The starting design is a 119-residue nanobody that sits against a largely helical, acidic face of its target, a MafI family immunity protein from Actinomycetes. All three of its binding loops take part.

Target sequence: MTDADPLVRPLAEIVVELAWMLESSIDEDGEPRGAIKTLDWVAGVFDCLTADQRLRLIEVIAGIAAEAELGPRREFLEAFASDFGLAEEDDE

Starting nanobody: EVQLVESGGGLVQPGGSLRLSCAASGFYFEYSSLSWVRQAPGKGLEWIGRINFWGRTRYNPSLKSLVTISRDNSKNTLYLQMNSLRAEDTATYYCARGSSSSIEGLSIWGQGTTVTVSS

Here is the predicted structure of the unmutated complex.
């Protein structure tokens, strides 16, 4: 089931935007432990997904990244699946 | 005070290897993403790569096969391992806080350490 639920794209957009906001705050926050703990939790939720769900989410996030303007946020989105453990690290 | 200090530069022969260090103080190193950047004489800044707080790396594609970034959170130290060095790798090497390949997205720059690759 590749895209039967119209909520998947909007929810993925919310998730990556909130993760981006947290990631962006780490260097500005005098106490970053809350942000890191939340990002760890997000990565942990992804560990619970099935292989098909992971593949679908990777595809959706890649689409979000491709629509983003060049810059730090787009770079974050392009690395998101790998950094958060949705996808295997680049093994080339 | 927040500070990054690079070290380990020097003269190295073509084909040689070198490991640079970047000592951090004054901020939560283990929660920060950190980048290496270089500037060859007379040229602009070139982003080398970054390592995030989970230890995951991303590299400039043109340099990916030549470099390895690592970190040791117990020593608040960032490393750049460079192999098979060539004359064009002669540059001042900087560490900076942040993960963006866009130089404008990086903060807290070190003063740099100079690497010269020459016979």
């Amino acid at each position: 089931m590749t895209d039967a639920d119209p909520l998947v794209r909007p929810l993925a957009e919310i998730v990556v935007e909130l993760a981006w906001m947290l990631e962006s705050s780490i260097d500005e926050d005098g106490e970053p432990r809350g942000a890191i703990k939340t990002l760890d939790w997000v990565a942990g939720v992804f560990d619970c997904l099935t292989a098909d769900q992971r593949l679908r989410l990777i595809e959706v996030i890649a689409g979000i990244a491709a629509e983003a303007e060049l810059g730090p946020r787009r770079e974050f989105l392009e690395a998101f699946a790998s950094d958060f453990g949705l996808a295997e690290e680049d093994d080339e | 005070e927040v500070q990054l200090v690079e070290s380990g530069g020097g003269l190295v022969q073509p084909g040689g290897s070198l490991r640079l260090s970047c000592a951090a103080s004054g901020f939560y190193f283990e929660y920060s993403s950190l980048s290496w950047v270089r500037q060859a004489p007379g040229k602009g800044l070139e982003w080398i790569g970054r390592i995030n707080f989970w230890g995951r790396t991303r590299y400039n594609p043109s340099l990916k096969s030549l470099v390895t970034i690592s970190r040791d959170n117990s020593k608040n130290t960032l490393y750049l391992q460079m192999n098979s060095l060539r004359a064009e790798d002669t540059a001042t090497y900087y560490c900076a806080r942040g993960s963006s390949s866009s130089i404008e997205g990086l903060s807290i720059w070190g003063q740099g350490t100079t690497v010269t690759v020459s016979s």

Residues are numbered sequentially along each chain, not by an antibody scheme. In CDR1, Tyr28 and Tyr31 cover the target around Pro32. In CDR2, Phe53 and Trp54 rest on a hydrophobic patch that includes target Ile26, Ile36, Leu39 and Phe84, while Arg50 forms a salt bridge with target Asp83. In CDR3, Arg97 pairs with target Asp27, and Ser100 and Ser101 hydrogen-bond to target Glu75. All structures and effects described here are computed predictions, untested by experiment.

Round 1 makes the swap Ser33Ile in CDR1, and predicted binding is much stronger. The serine only grazes target Glu23, whereas isoleucine packs against both Glu23 and Ile26. Binder Arg58 also gains contact with target Ala79. The larger, branched side chain probably fills spare room at the edge of the hydrophobic patch. This variant becomes the working design.

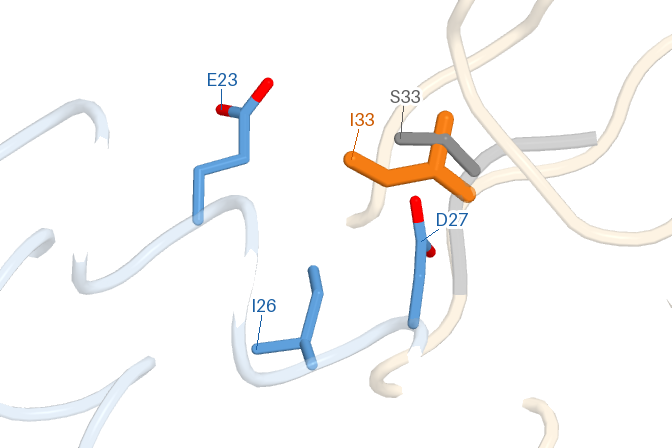
Ser33Ile beside target Glu23, Ile26 and Asp27, with the old side chain in gray, the new one in orange and target residues in blue. The close-ups each come from a single predicted structure, whose polar contacts are dashed; a bond that most other predictions lack is treated as absent in the text.

Round 2 tries Ser101Tyr in CDR3, and the modelled interaction gets weaker. Serine hydrogen-bonds to target Glu75 through both backbone and side chain. Tyrosine instead lies against target Glu75, Phe76 and Ala79 and bonds to Glu23. The backbone of binder Ser99 gains a bond to target Asp27, but binder Ser100 loses its contacts. The added packing apparently does not repay the loss of the polar network around the glutamate, and Ser101 stays.

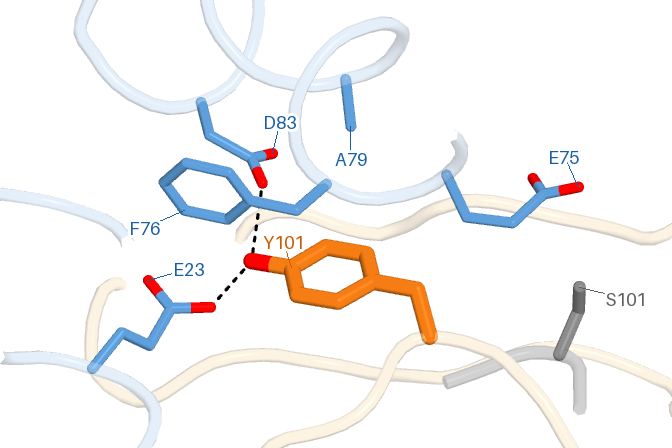
Ser101Tyr near target Glu23, Glu75, Phe76 and Ala79, with the old binder laid onto the new pose.

In round 3, Phe53Tyr in CDR2 is predicted to strengthen binding. The ring keeps its place on target Ile26, Ile36 and Leu39 and adds packing and a hydrogen bond with Glu23, although binder Ser100 loses its bond to target Glu75. Tyrosine seems well suited to a site where a nonpolar surface borders a carboxylate, since it offers a ring to one and a hydroxyl to the other. The swap is carried forward.

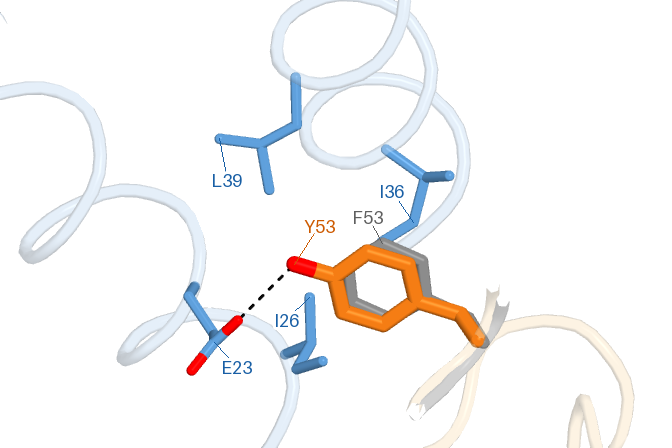
Phe53Tyr among target Glu23, Ile26, Ile36 and Leu39.

Round 4 combines Arg97Tyr and Ser102Lys in CDR3, and predicted binding is greatly reduced. In the working design at this stage, Arg97 only brushes target Asp29, and Ser102 target Glu75. The variant cannot be placed reliably on the target, so there are no new contacts to explain the loss or divide it between the swaps. Both are dropped.

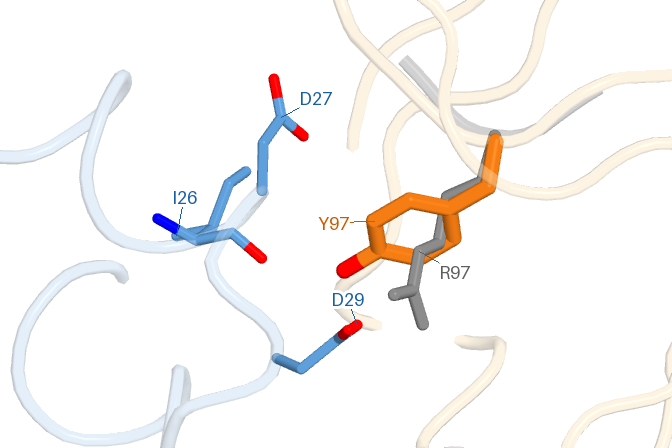
Arg97Tyr near target Ile26, Asp27 and Asp29, with the variant laid onto the earlier design's pose.

With Tyr31His in CDR1, round 5 makes the modelled interaction much weaker. Histidine touches the same target residues as tyrosine: Pro32, Arg33 and Ile36. Nearby, however, binder Tyr28 loses its hold on target Arg33 and binder Ile33 leaves target Ile26, while binder Arg58 gains a hydrogen bond to target Ser82. The smaller, more polar ring may support the rest of CDR1 less well. Tyr31 is retained.

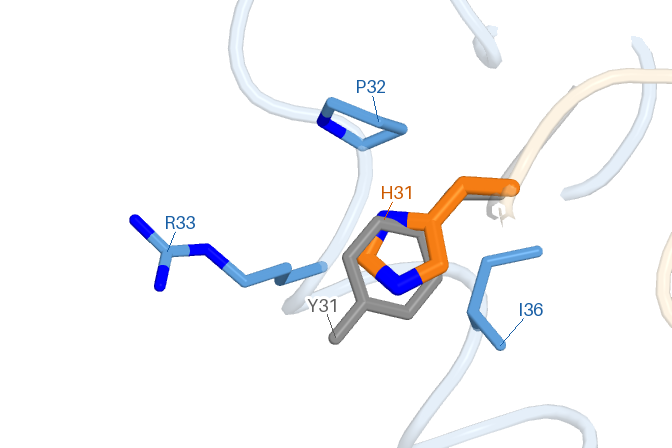
Tyr31His against target Pro32, Arg33 and Ile36.

Round 6 pairs Ile103Val with Gly105Asn in CDR3, and predicted binding is improved. Position 103 has no lasting contact with the target before or after. Asn105 reaches target Pro72, which the glycine did not, while binder Ser100 gives up its own packing there. The new contact could explain the gain, but so could a change in how the loop settles, and neither swap is tested alone. Both join the working design.

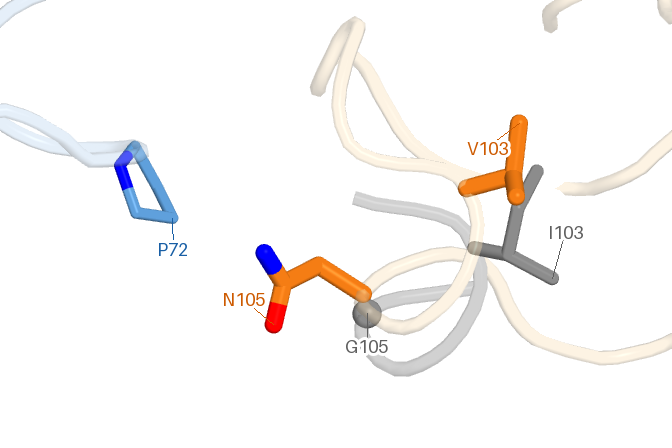
Gly105Asn and Ile103Val, shown with target Pro72.

Round 7 introduces Ser100Thr in CDR3, leaving predicted binding essentially unchanged. In the working design, Ser100 is again hydrogen-bonded to target Glu75. Threonine preserves that bond and adds contact with target Pro72, while binder Trp54 loses its packing against target Asp40. Either small hydroxyl side chain appears to serve, and the serine stays.

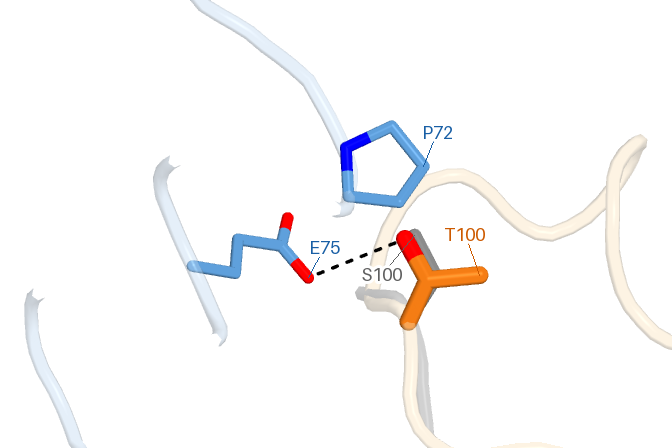
Ser100Thr beside target Pro72 and Glu75.

In round 8, Ile33Gly in CDR1 is predicted to weaken binding greatly. Glycine has no side chain to replace isoleucine's packing on target Glu23 and Ile26, and no dependable bound arrangement emerges. Together with round 1, this suggests that the position needs nonpolar bulk, though glycine may also loosen the backbone. Ile33 is kept.

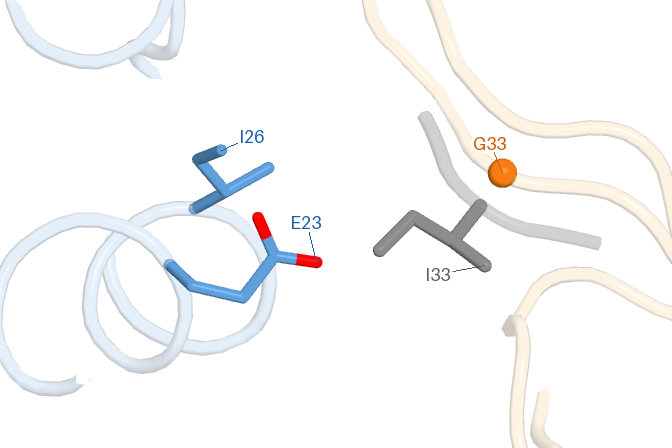
Ile33Gly next to target Glu23 and Ile26.

Round 9 brings Ser99Lys and Ser100Val into CDR3, and predicted binding is weaker. Ser99 hardly meets the target, whereas lysine forms a salt bridge with target Glu23, bonds to Ser24 and lies against Trp20. Valine touches target Pro72 but has no hydroxyl for Glu75, and binder Tyr28 loses contacts with target Glu31 and Arg33. A new salt bridge thus does not guarantee a net gain. The pair is discarded, with the share of each swap unresolved.

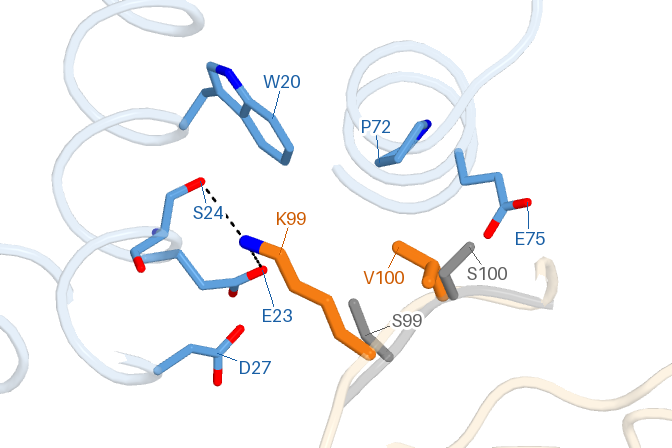
Ser99Lys and Ser100Val with target Trp20, Glu23, Ser24, Pro72 and Glu75.

Round 10 joins Arg50Lys in CDR2 to Ser99Gly in CDR3, and the modelled interaction gets far weaker. Lysine keeps the positive charge but loses arginine's salt bridge with target Asp83, perhaps because it is shorter and lacks the broad guanidinium group. Position 99 stays at the fringe of the interface, and binder Tyr28 again loses contacts with target Glu31 and Arg33. Neither swap is adopted.

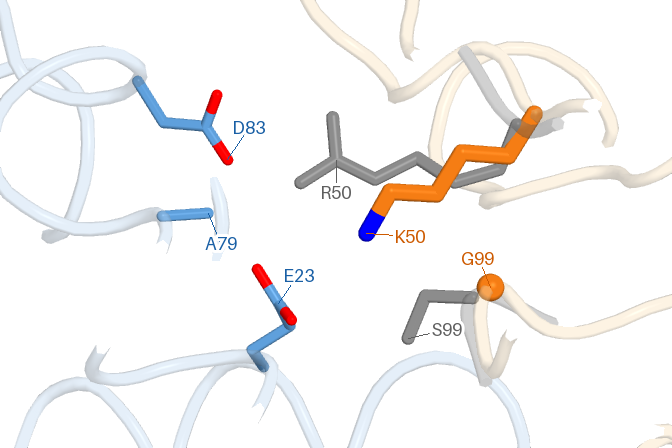
Arg50Lys and Ser99Gly with target Glu23, Ala79 and Asp83.

Round 11 takes Ser99Gly alone, and predicted binding is about the same. Serine skims target Glu23 and Glu75, and glycine only the latter. Binder Tyr28 parts from target Arg33, and binder Trp54 stops packing on target Asp40, at no evident cost. This points to Arg50Lys as the likely source of the loss in round 10. The working design keeps Ser99.

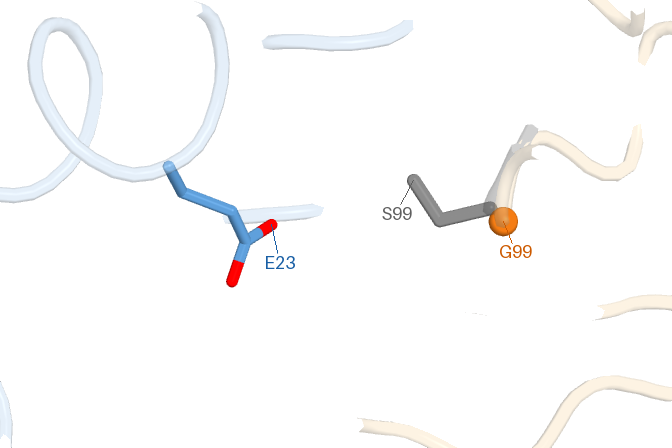
Ser99Gly near target Glu23.

In round 12, Tyr28Glu and Tyr31His come together in CDR1, and predicted binding is reduced. Tyr28 spreads over target Glu31, Pro32 and Arg33, hydrogen-bonding to the charged pair. Glutamate keeps the proline contact and forms a salt bridge with that arginine. His31 retains the tyrosine's partners, but binder Ile33 again leaves target Ile26. The echo of round 5 makes histidine the likelier cause, and both tyrosines stay.

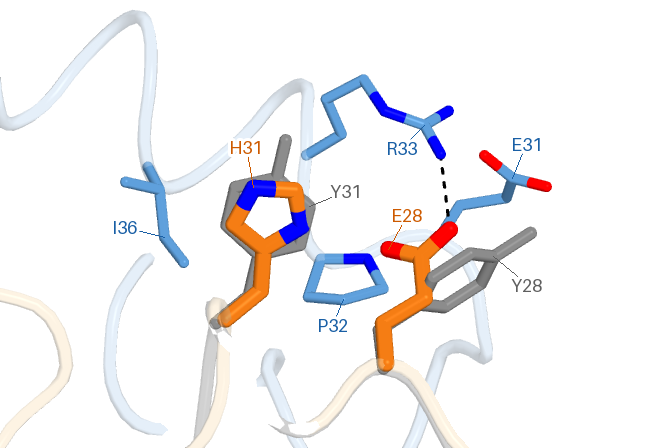
Tyr28Glu and Tyr31His against target Glu31, Pro32, Arg33 and Ile36.

Round 13 couples Tyr28Glu with the CDR2 reversal Tyr53Phe, and predicted binding is much weaker. This time Glu28 merely grazes target Pro32. Phe53 holds the hydrophobic patch but gives up the packing and hydrogen bond with target Glu23. That fits the value of the hydroxyl inferred in round 3, although the glutamate may add to the loss. The working design is unaltered.

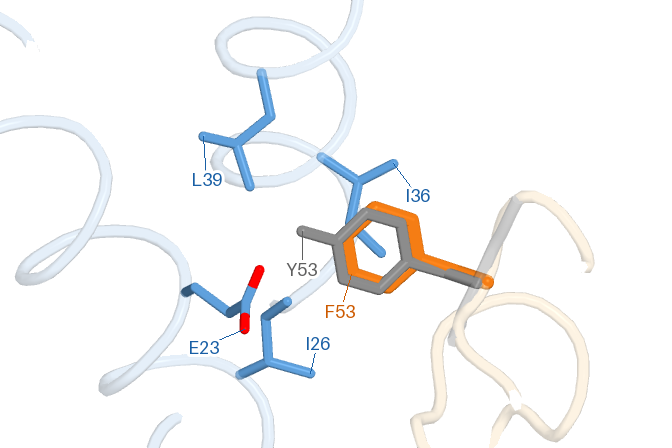
Tyr53Phe among target Glu23, Ile26, Ile36 and Leu39.

Round 14 tests Tyr28Asp in CDR1, and the modelled interaction holds roughly steady. Aspartate abandons the tyrosine's contacts with target Glu31 and Arg33 and scarcely reaches Pro32. Those contacts look substantial but apparently contribute little on balance, as can happen when water is an equally good partner for polar groups. With nothing gained, Tyr28 remains.

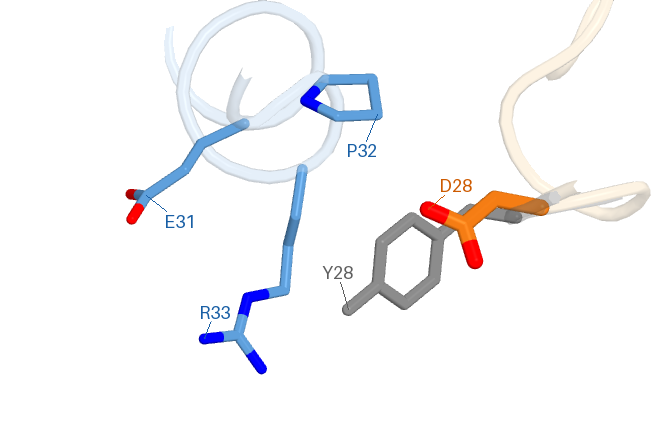
Tyr28Asp beside target Glu31, Pro32 and Arg33.

In round 15, Tyr28Arg in CDR1 and Ser101Leu in CDR3 are together predicted to weaken binding sharply. The variant yields no trustworthy complex, so its contacts are unknown. Leucine cannot reproduce serine's side-chain bond to target Glu75, recalling round 2, and the new arginine might be repelled by target Arg33. Either could contribute, and both swaps are set aside.

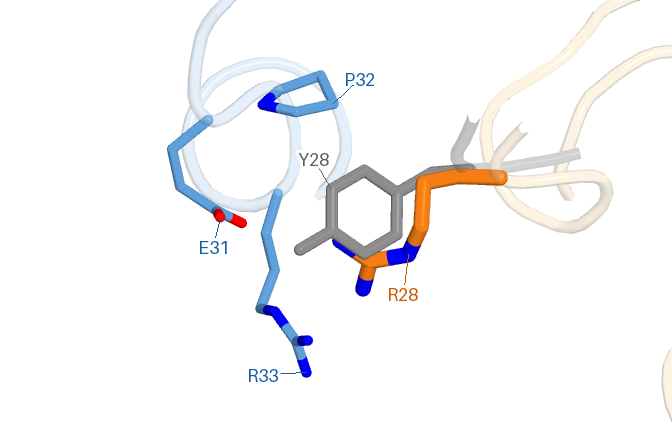
Tyr28Arg with target Glu31, Pro32 and Arg33.

Round 16 makes the CDR3 swap Ser100Arg, and predicted binding is weaker. Arginine lies against target Trp20 and Pro72, but loses the hydrogen bond to Glu75 and forms no salt bridge in its place. Even on an acidic target, a positive charge seems to need the right geometry to be useful. Ser100 is retained.

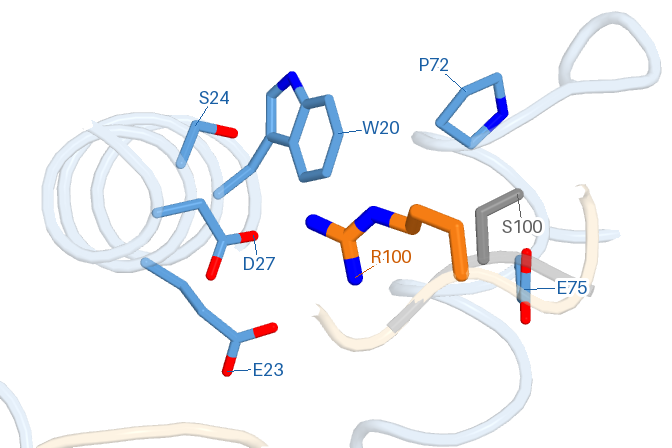
Ser100Arg near target Trp20, Glu23, Pro72 and Glu75.

With Tyr53Val in CDR2, round 17 leaves the modelled interaction far weaker. Tyrosine spans target Glu23, Ile26, Ile36 and Leu39, whereas the valine variant finds no convincing position on the target. A short hydrophobic side chain presumably cannot cover the same surface, and valine has no hydroxyl to offer the glutamate. Tyr53 stays.

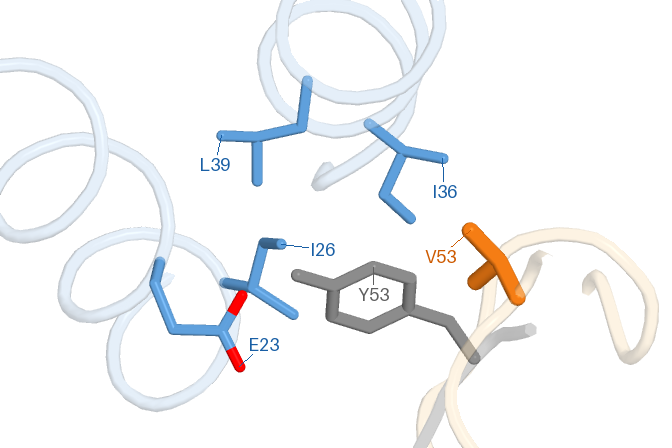
Tyr53Val with target Glu23, Ile26, Ile36 and Leu39.

Round 18 combines Arg56Lys in CDR2 with Ser102Arg in CDR3, and predicted binding is greatly reduced. Lysine still touches target Asp83 and forms a salt bridge with Glu89, but loses arginine's hydrogen bond to the backbone of target Ser82. Arg102, like the serine before it, makes only glancing contact around target Glu75, and binder Arg97 stops packing on target Asp27. The cost could arise in either loop, and neither swap is kept.

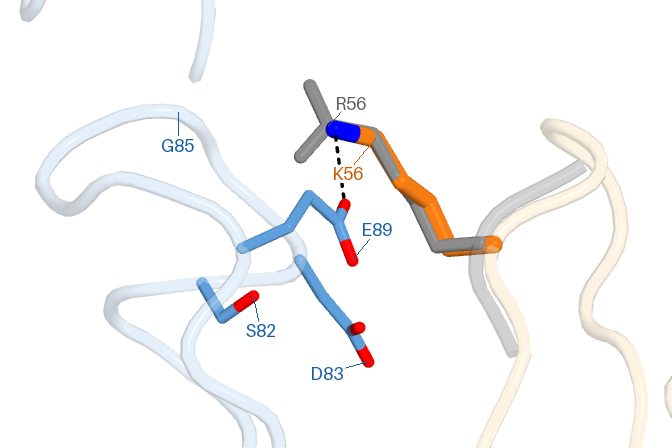
Arg56Lys beside target Ser82, Asp83, Gly85 and Glu89.

Round 19 puts Arg97His and Ser100Gln into CDR3, and predicted binding is much weaker. In the working design, Arg97 grips target Asp27 through packing, a salt bridge and a hydrogen bond to its backbone. The shorter, mostly neutral histidine hardly reaches it. Gln100 trades the bond to target Glu75 for contact with Pro72. Binder Ile33 also leaves target Ile26, and binder Tyr53 leaves target Leu39, suggesting a disturbance that spreads beyond CDR3. Both swaps are dropped.

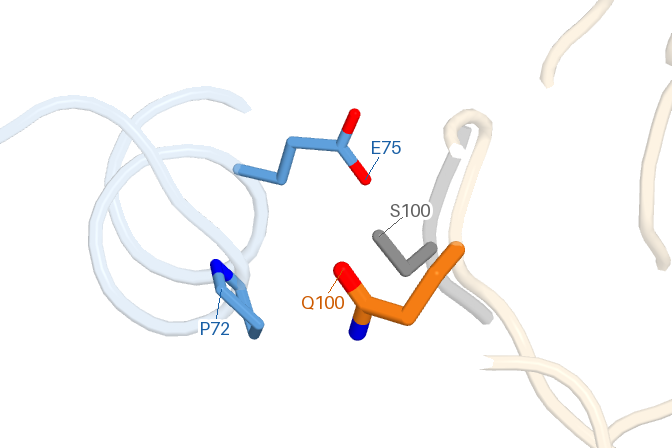
Ser100Gln next to target Pro72 and Glu75.

The best design overall is the working design from round 6, carrying Ser33Ile, Phe53Tyr, Ile103Val and Gly105Asn. Its predicted binding is much stronger than that of the starting nanobody, and its interface is modelled with confidence.

Final nanobody: EVQLVESGGGLVQPGGSLRLSCAASGFYFEYSILSWVRQAPGKGLEWIGRINYWGRTRYNPSLKSLVTISRDNSKNTLYLQMNSLRAEDTATYYCARGSSSSVENLSIWGQGTTVTVSS

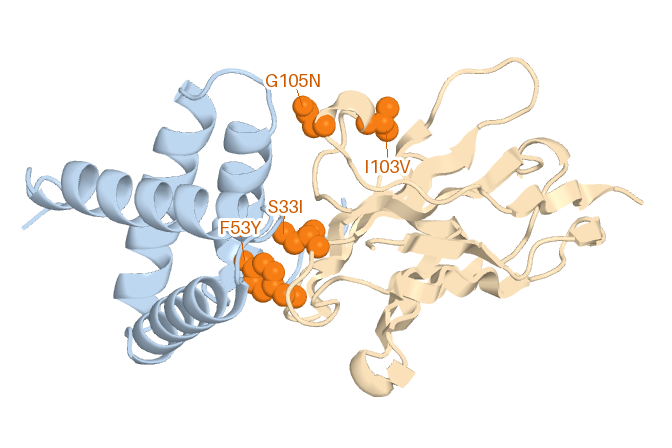
The whole final complex, with the target in pale blue, the binder in pale orange and the side chains that differ from the start as orange spheres.

For this target, the predictions favor a binder that covers the hydrophobic patch and meets the surrounding carboxylates with well-placed donors. Binder position 33 calls for nonpolar bulk, as in isoleucine, against target Glu23 and Ile26. Position 53 does best with tyrosine, which both covers the patch and bonds to target Glu23, and position 31 prefers tyrosine to histidine. Binder Trp54 sits on the same patch, though its importance is never tested by a swap.

Around this core, the predictions favor arginine at binder position 50 for target Asp83, and probably at 56 and 97 for target Ser82 and Asp27, where the evidence comes only from paired swaps. Target Glu75 is best met by small hydroxyl side chains on the binder: serine or threonine at 100 and serine at 101. Binder Val103 and Asn105 are favored as a pair, while position 28 tolerates aspartate and 99 glycine. The changes to avoid are shrinking the side chains at 31, 33 and 53, treating lysine as a stand-in for arginine, and trading the hydrogen bonds to target Glu75 for extra bulk or charge.